# Mutating a minibinder against a bacterial sulfurtransferase

The target is a bacterial sulfurtransferase.

Target sequence: MDVIETDAEGYLRDLSQWSRDVAKRIARDAGVTLGPDHWRLIGVVRDFYGETGVSPAMRPLVKLARERLGDEFGSSIALMRLFPGNPAKLVAKVGGLPRPTNCL

Starting binder sequence: MSKRERRVLGVREKDGSTIVEEEVDGRLYPFRYRPDRGLVEVSADEVDPDYDLFIKVDIDENGNESVKIINLGDYTEEQLEEAKEVALDIVRSQ

Folding the sequences together gives this model.
Amino acid sequence: MDVIETDAEGYLRDLSQWSRDVAKRIARDAGVTLGPDHWRLIGVVRDFYGETGVSPAMRPLVKLARERLGDEFGSSIALMRLFPGNPAKLVAKVGGLPRPTNCL
Amino acid sequence: MSKRERRVLGVREKDGSTIVEEEVDGRLYPFRYRPDRGLVEVSADEVDPDYDLFIKVDIDENGNESVKIINLGDYTEEQLEEAKEVALDIVRSQ
């Protein structure tokens, strides 16, 4: 019985409720089926959040993905194939992390 | 140790963070300080900042500083050291 409380944009209200099952549910609501490459990117972004306390915006996300996962992840197109639309926002949402902020 | 000209051009508050625009050797760098997580973010693009340098500063109860840097930008070692010095100044002036 997984009651998932999300805000109007679909981000978890309580980040401590995140689990891999919650991630699958959030991804499914966004039309994404999580495969191995999705989980690798989620892991990278969650590790980055653990280090910094923030979710990466798109440009640093591309560079982070290239550095940690290799050149095949290091482009906007590659990330959009995994997380369509806005990969930085969607991977953070699926990963149970706060929305990226860029020019607040 | 290089004696660079550093000049604070602006400081503003936004959503619990402090944005310090600092000119270093004629280039403008926005620094965004988030005190709730001990983080200073840096961008090399003043017009459309896309923060790609992350300087985590933790100060314990005894005043001991620890600094961790994640560089996702194109900063030289000299620029990283300079950014570290600016970030520490921002945190200490809290």

All structures and binding effects here are computed predictions, not laboratory measurements.

## Design 1: K14I+L72M+D74W

Q: In the starting binder, our first reference, K14 grazes target C103, L72 rests against target F48, P60 and L64, and D74 forms a salt bridge with target K63. True or false: K14I+L72M+D74W is predicted to outperform the reference.

A: False, it is predicted to underperform badly, with no reliable bound structure. Tryptophan cannot keep the salt bridge, and methionine may fit the hydrophobic patch less well, but the mutations cannot be judged separately.

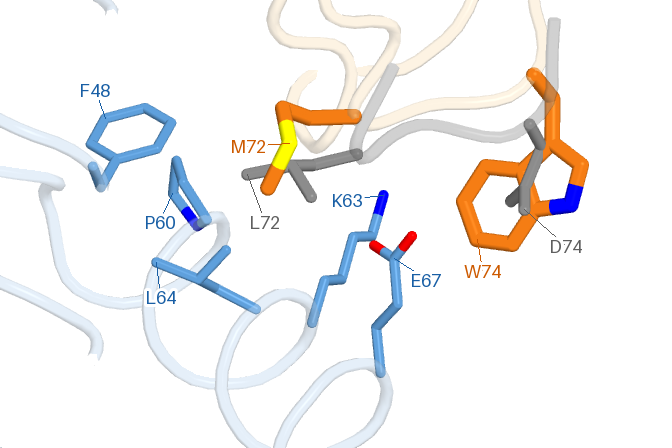
L72M and D74W near target F48, P60, K63 and L64, with old side chains in gray, new ones in orange and target residues in blue. Throughout, dashed lines are the polar contacts of just the one model drawn; the text goes by what most predictions agree on, which may be fewer bonds.

## Design 2: D52I

Q: Consider D52I, at a binder strand position with no consistent target contact. Does it raise, lower or preserve predicted binding?

A: It preserves it, and the reference stays. I52 lies against target R59 and K63, while binder L72 loses contact with target F48. The gain and loss may roughly cancel.

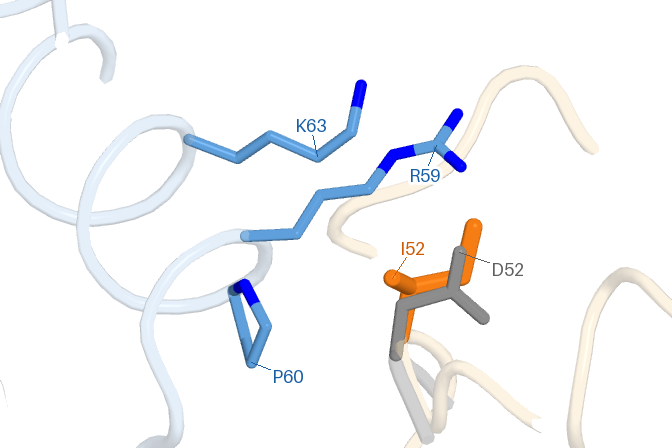
D52I beside target R59, P60 and K63.

## Design 3: K14Y+F54V+K68R

Q: Binder K14 brushes target C103, F54 nestles among target F48, T52, V54 and P60, and K68 makes a salt bridge with target E51. How does K14Y+F54V+K68R look for binding?

A: Poor; predicted binding deteriorates sharply, and no convincing complex emerges. Arginine keeps the positive charge, so a likelier suspect is F54V, which replaces a broad ring with a short side chain. That mutation is not tested alone.

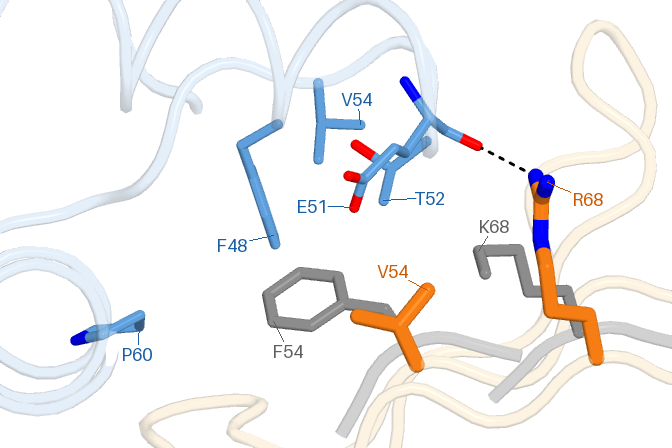
F54V and K68R with target F48, E51, T52, V54 and P60.

## Design 4: D15I

Q: Binder D15 sits in a loop with no lasting target contact. Is D15I deleterious to binding?

A: No, it is predicted to be neutral, and it is not kept. I15 finds no partner either. Elsewhere, binder D50 and D52 gain salt bridges to target K63, while binder F54 and L72 lose some hydrophobic contacts, perhaps an even trade.

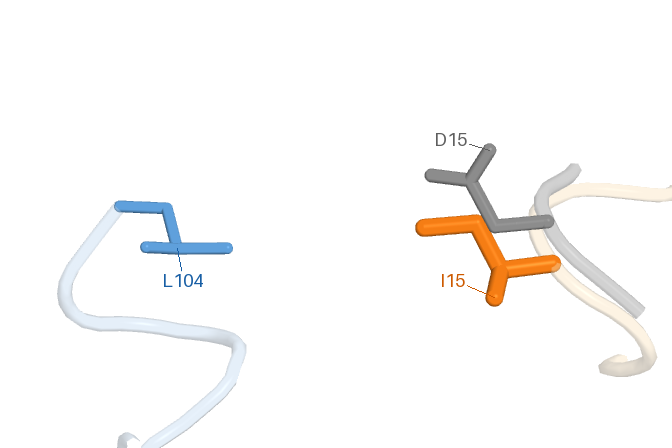
D15I with target L104.

## Design 5: K14G+E41T+D48E

Q: Binder K14 and E41 only skim target C103 and V54, respectively, and loop residue D48 has no regular partner. How does K14G+E41T+D48E alter the interaction?

A: The predicted interaction is greatly diminished, leaving the binder's placement uncertain. Such light contacts do not explain the drop, though glycine may destabilize the binder's first strand by making its backbone more flexible.

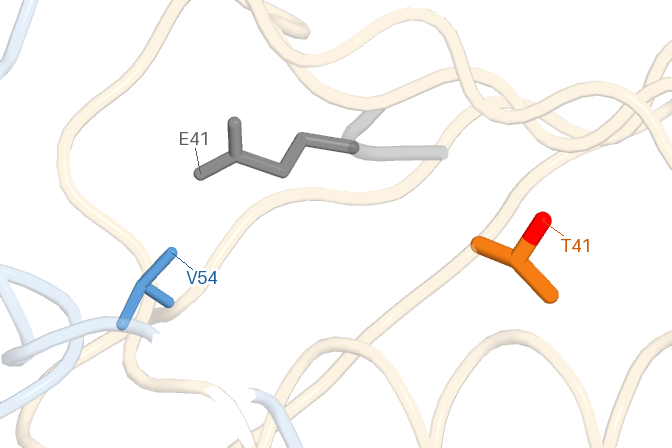
E41T near target V54, with the variant overlaid on the earlier design's pose.

## Design 6: R37K

Q: Binder loop residue R37 lies against target G53 and V54 and hydrogen bonds to the G53 backbone. True or false: R37K is predicted to bind better than the reference.

A: True, and it becomes the new reference. K37 keeps the same contacts and positive charge, while binder L72 slips off target F48. The shorter lysine may sit more comfortably against this target loop, but the contacts offer no clear reason for the gain.

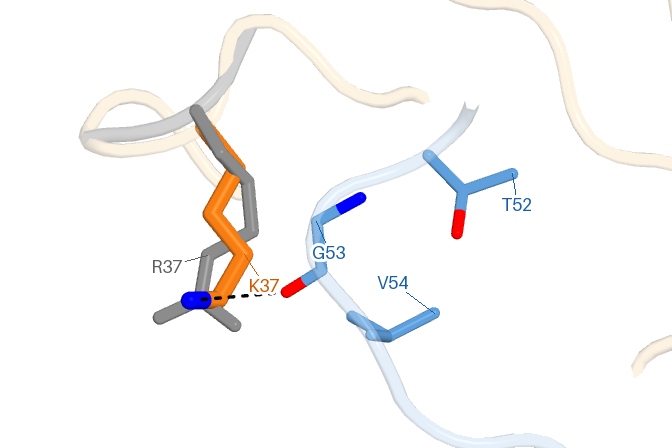
R37K beside target T52, G53 and V54.

## Design 7: R34K+K37R+N71D

Q: Binder R34 contacts target V54 and hydrogen bonds to target T101, K37 holds target G53 and V54, and N71 grazes target E67. Consider R34K+K37R+N71D. Does it raise, lower or preserve predicted binding?

A: It lowers it. K34 loses target T101, and R37 keeps target G53 but loses V54. Binder L72 and D74 regain target F48 and K63, apparently without making up the difference. Undoing R37K probably contributes, as may the lost hydrogen bond.

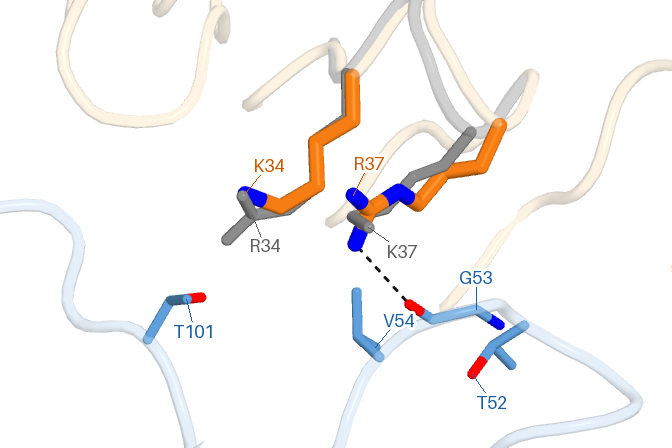
K37R and R34K with target T52, G53, V54 and T101.

## Design 8: E41K+Y51R+D52T

Q: Binder Y51 leans on target N102, while E41 lightly touches target V54 and T101, and D52 skims target K63. How does E41K+Y51R+D52T look for binding?

A: Poor; predicted binding falls steeply, with no dependable bound arrangement. Every mutation makes the binder more positive, which may suit a surface bearing target R59 and K63 badly. Losing the aromatic ring could also matter.

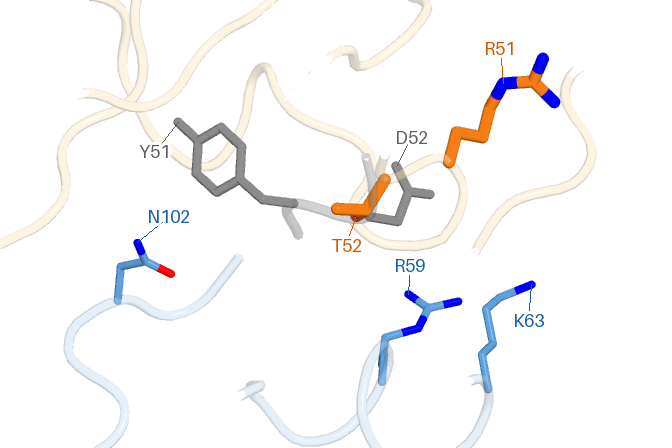
D52T and Y51R near target R59, K63 and N102.

## Design 9: I70R

Q: I70, on the binder's sixth strand, sits against target F48 and E51. Is I70R deleterious to binding?

A: Yes, it is predicted to be strongly deleterious. R70 forms salt bridges with target E51 and E67, but gives up F48 and approaches the like charge of target R68. Binder R32 also loses a hydrogen bond to target N102. The new charge pairs seem a poor exchange for hydrophobic packing.

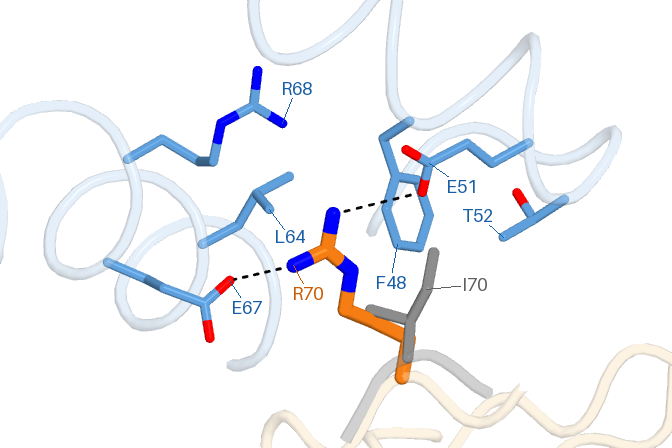
I70R among target F48, E51, E67 and R68.

## Design 10: L39T

Q: L39, on the binder's fourth strand, covers target T52 and V54. How does L39T alter the interaction?

A: The modelled interaction is much weaker. T39 still touches target T52 and adds a hydrogen bond to its backbone, but no longer reaches V54. Binder K37 loses both its hydrogen bond to target G53 and its contact with V54, and binder F54 loses target P60. Leucine's nonpolar bulk may help seat these other side chains.

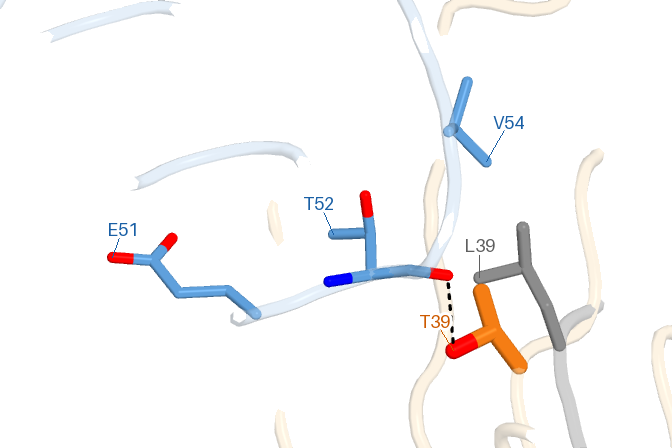
L39T beside target E51, T52 and V54.

## Design 11: Y51N

Q: Binder Y51 reaches from a loop to target N102. True or false: Y51N is predicted to outperform the reference.

A: False, it is predicted to do far worse, and the binder cannot be placed reliably. With only one mutation, the loss belongs to this position. A small polar amide probably cannot replace the ring's packing, whether against the target or within the binder's own loop.

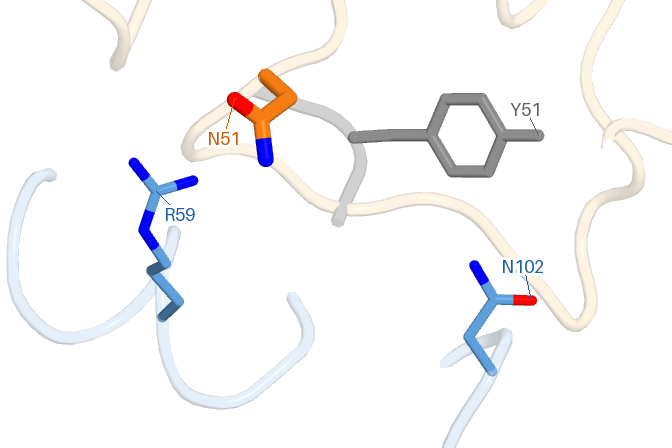
Y51N near target R59 and N102, with the variant superimposed on the earlier design's pose.

## Design 12: R34S+K37R+I70Y

Q: Binder R34 engages target V54 and T101, K37 meets target G53 and V54, and I70 touches target F48 and E51. Consider R34S+K37R+I70Y. Does predicted binding rise, fall or hold?

A: It holds, so the reference is unchanged. Y70 keeps isoleucine's partners, adds target T52 and hydrogen bonds to target E51, while the binder's G73 backbone bonds to target K63. However, binder S34 has no stable contact, and binder L39 loses target T52 and V54. Gains around the tyrosine may offset those losses.

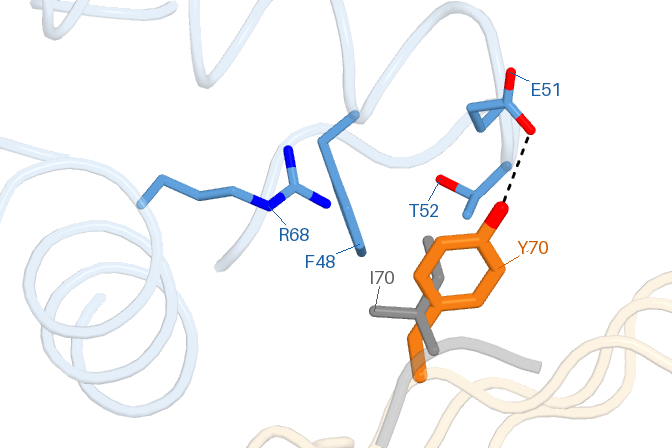
I70Y with target F48, E51, T52 and R68.

## Design 13: L28E+Y51F+A83L

Q: Binder Y51 contacts target N102, whereas strand residue L28 and helix residue A83 have no persistent target partners. How does L28E+Y51F+A83L look for binding?

A: Promising: predicted binding improves, and all three mutations join R37K in the reference. F51 keeps an aromatic ring but only brushes target P60, and E28 and L83 stay off the interface. The contacts do not explain the gain, which might arise within the binder's fold, and no single mutation can take the credit.

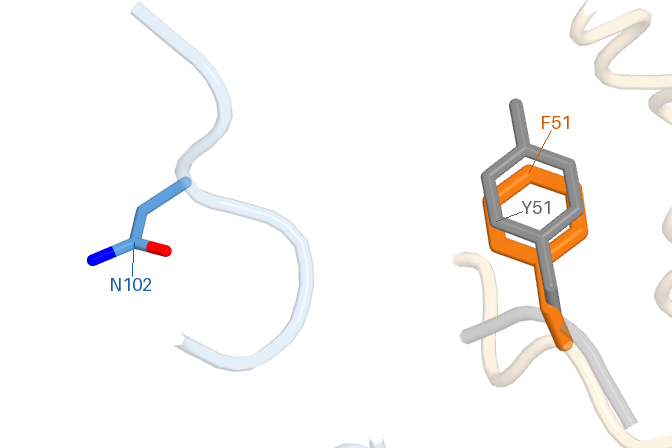
Y51F beside target N102.

## Design 14: R32A

Q: In this reference, R32 on the binder's third strand makes only glancing contact with target T101. Is R32A deleterious to binding?

A: Yes, severely so in the prediction, which gives no trustworthy complex. The faint contact hardly accounts for that. Since R32 hydrogen bonds to target T101 or N102 in earlier references, its long, charged side chain may help orient the binder toward that loop.

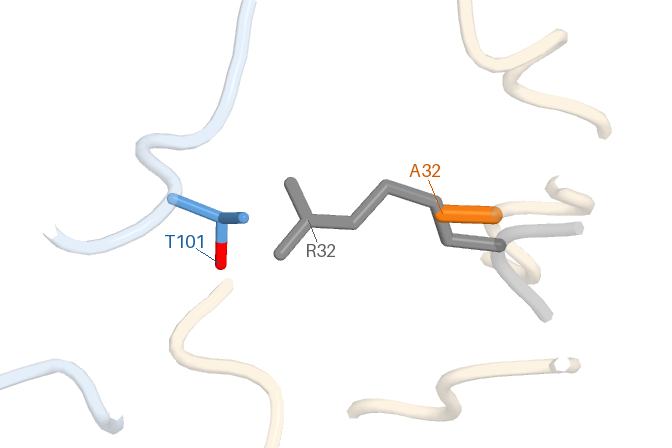
R32A near target T101.

## Design 15: L39R

Q: Binder L39 still rests on target T52 and V54. How does L39R alter the interaction?

A: The computed interaction is greatly diminished, with no well-defined binding mode. Arginine probably puts a charge where nonpolar packing is needed. Together with L39T, this suggests that neither a small polar residue nor a long charged one can stand in for leucine.

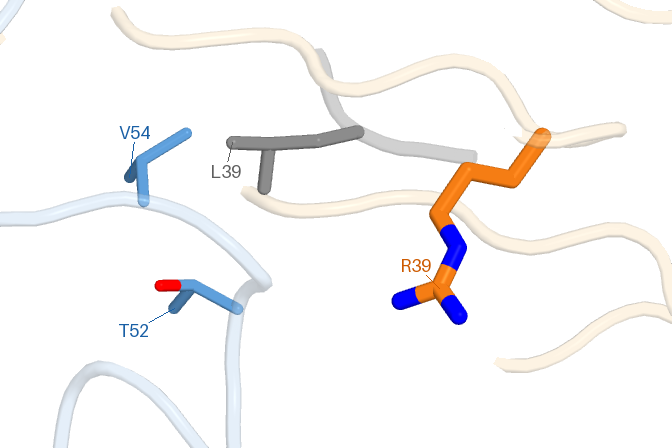
L39R by target T52 and V54, with the variant overlaid on the earlier design's pose.

## Design 16: E46A+V47T+F51Y

Q: Binder loop residues E46 and V47 make no sustained target contact, and F51 grazes target P60. True or false: E46A+V47T+F51Y is predicted to outperform the reference.

A: False, it is expected to bind far less well, and its bound position is unresolved. Tyrosine is tolerated at binder position 51 in earlier references, so the other mutations may be disturbing the loop. Their effects are not isolated.

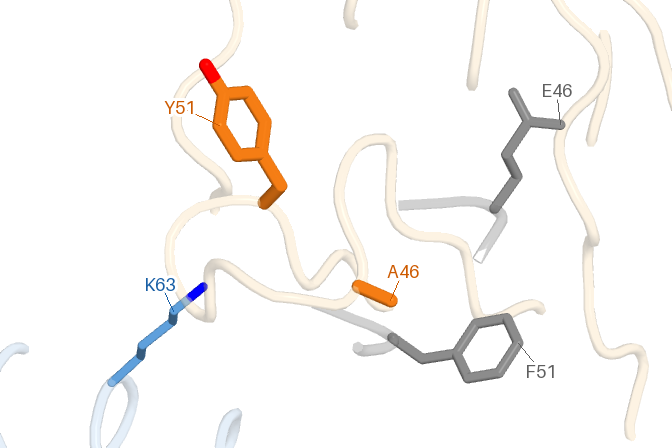
F51Y and E46A with target K63, the variant placed on the earlier design's pose.

## Design 17: D48E+F54V+I70N

Q: Binder F54 presses on target F48 and P60, I70 meets target F48 and E51, and binder D48 lacks a stable partner. Consider D48E+F54V+I70N. Does it raise, lower or preserve predicted binding?

A: It lowers it drastically, and no credible complex is found. Shrinking one hydrophobic side chain and making another polar probably strips much of the cover from target F48. Both designs containing F54V fare badly, though each carries other mutations.

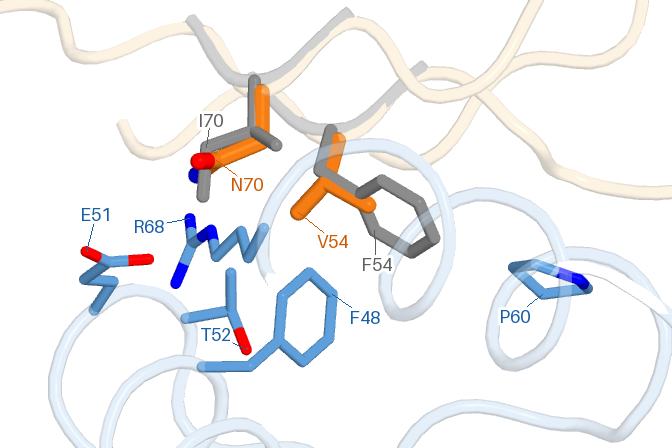
I70N and F54V around target F48, E51 and P60, with the variant superimposed on the earlier design's pose.

## Design 18: K14L

Q: K14, on the binder's first strand, just reaches target C103 and L104. How does K14L look for binding?

A: Promising: predicted binding improves, and K14L enters the reference. L14 only skims target L104, but binder P49 now settles against target C103. Leucine may suit this nonpolar end of the target better than a charged lysine does. The earlier isoleucine, tyrosine and glycine variants all carry other mutations, so their losses say little about this position alone.

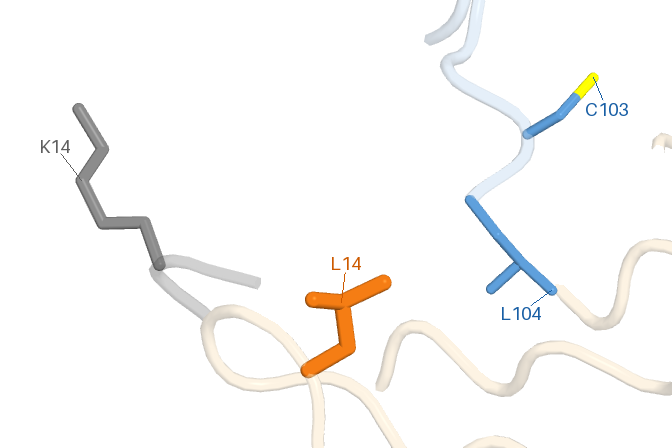
K14L near target C103 and L104, with the earlier binder overlaid on the variant's pose.

## Design 19: M1N

Q: M1, at the binder's N terminus, has no consistent contact with the target. Is M1N deleterious to binding?

A: Yes, predicted binding drops heavily, and the mutation is not kept. No reliable bound structure emerges, and the contacts offer no explanation.

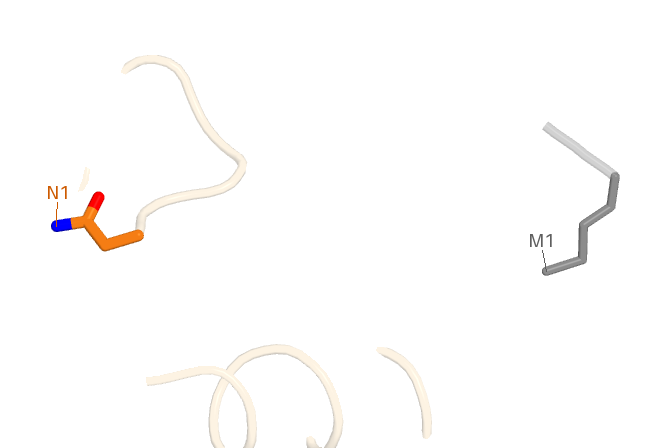
M1N on the variant laid over the earlier design's pose, with no target residue near enough to draw.

## The final design

The best design overall is design 18, which carries K14L+L28E+R37K+Y51F+A83L. It is predicted to bind far better than the starting binder, and its interface is modelled with confidence.

Final binder sequence: MSKRERRVLGVRELDGSTIVEEEVDGREYPFRYRPDKGLVEVSADEVDPDFDLFIKVDIDENGNESVKIINLGDYTEEQLEELKEVALDIVRSQ

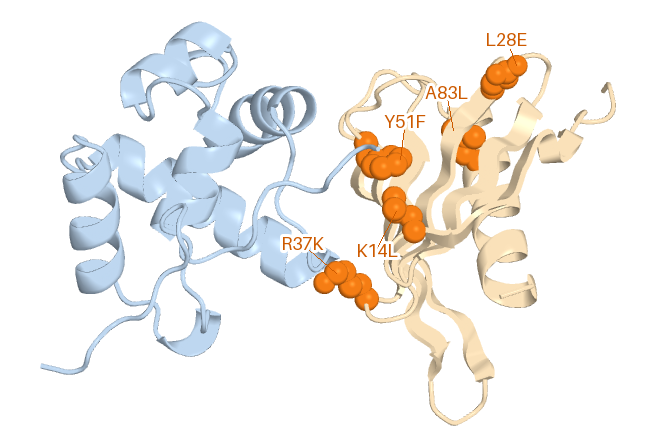
The whole final complex, with the target in pale blue, the binder in pale orange and side chains that differ from the start as orange spheres.

## What this target wants from a binder

The predictions favor hydrophobic cover for target F48, T52, V54, P60 and L64, supplied by binder L39, F54, I70 and L72. The clearest evidence is for leucine at binder position 39 and for avoiding arginine at 70, where tyrosine appears tolerable in combination with other mutations.

Around this patch, they favor polar groups matched to the target. Lysine is preferred to arginine at binder position 37, which bonds to the target G53 backbone. In the final model, binder R34 and E41 hydrogen bond to target T101, binder D50 and D52 pair with target R59, and binder D74 pairs with target K63. Near the target's C terminus, the favored binder residues are leucine at 14, arginine at 32 and an aromatic ring at 51, which ends up against target C103 alongside binder P49.

The predictions argue against trading hydrophobic packing for a new hydrogen bond or salt bridge and, more tentatively, against adding positive charge opposite target R59 and K63. They also favor caution with residues that look idle, since replacing binder R32 or M1 is computed to be very costly despite little or no target contact.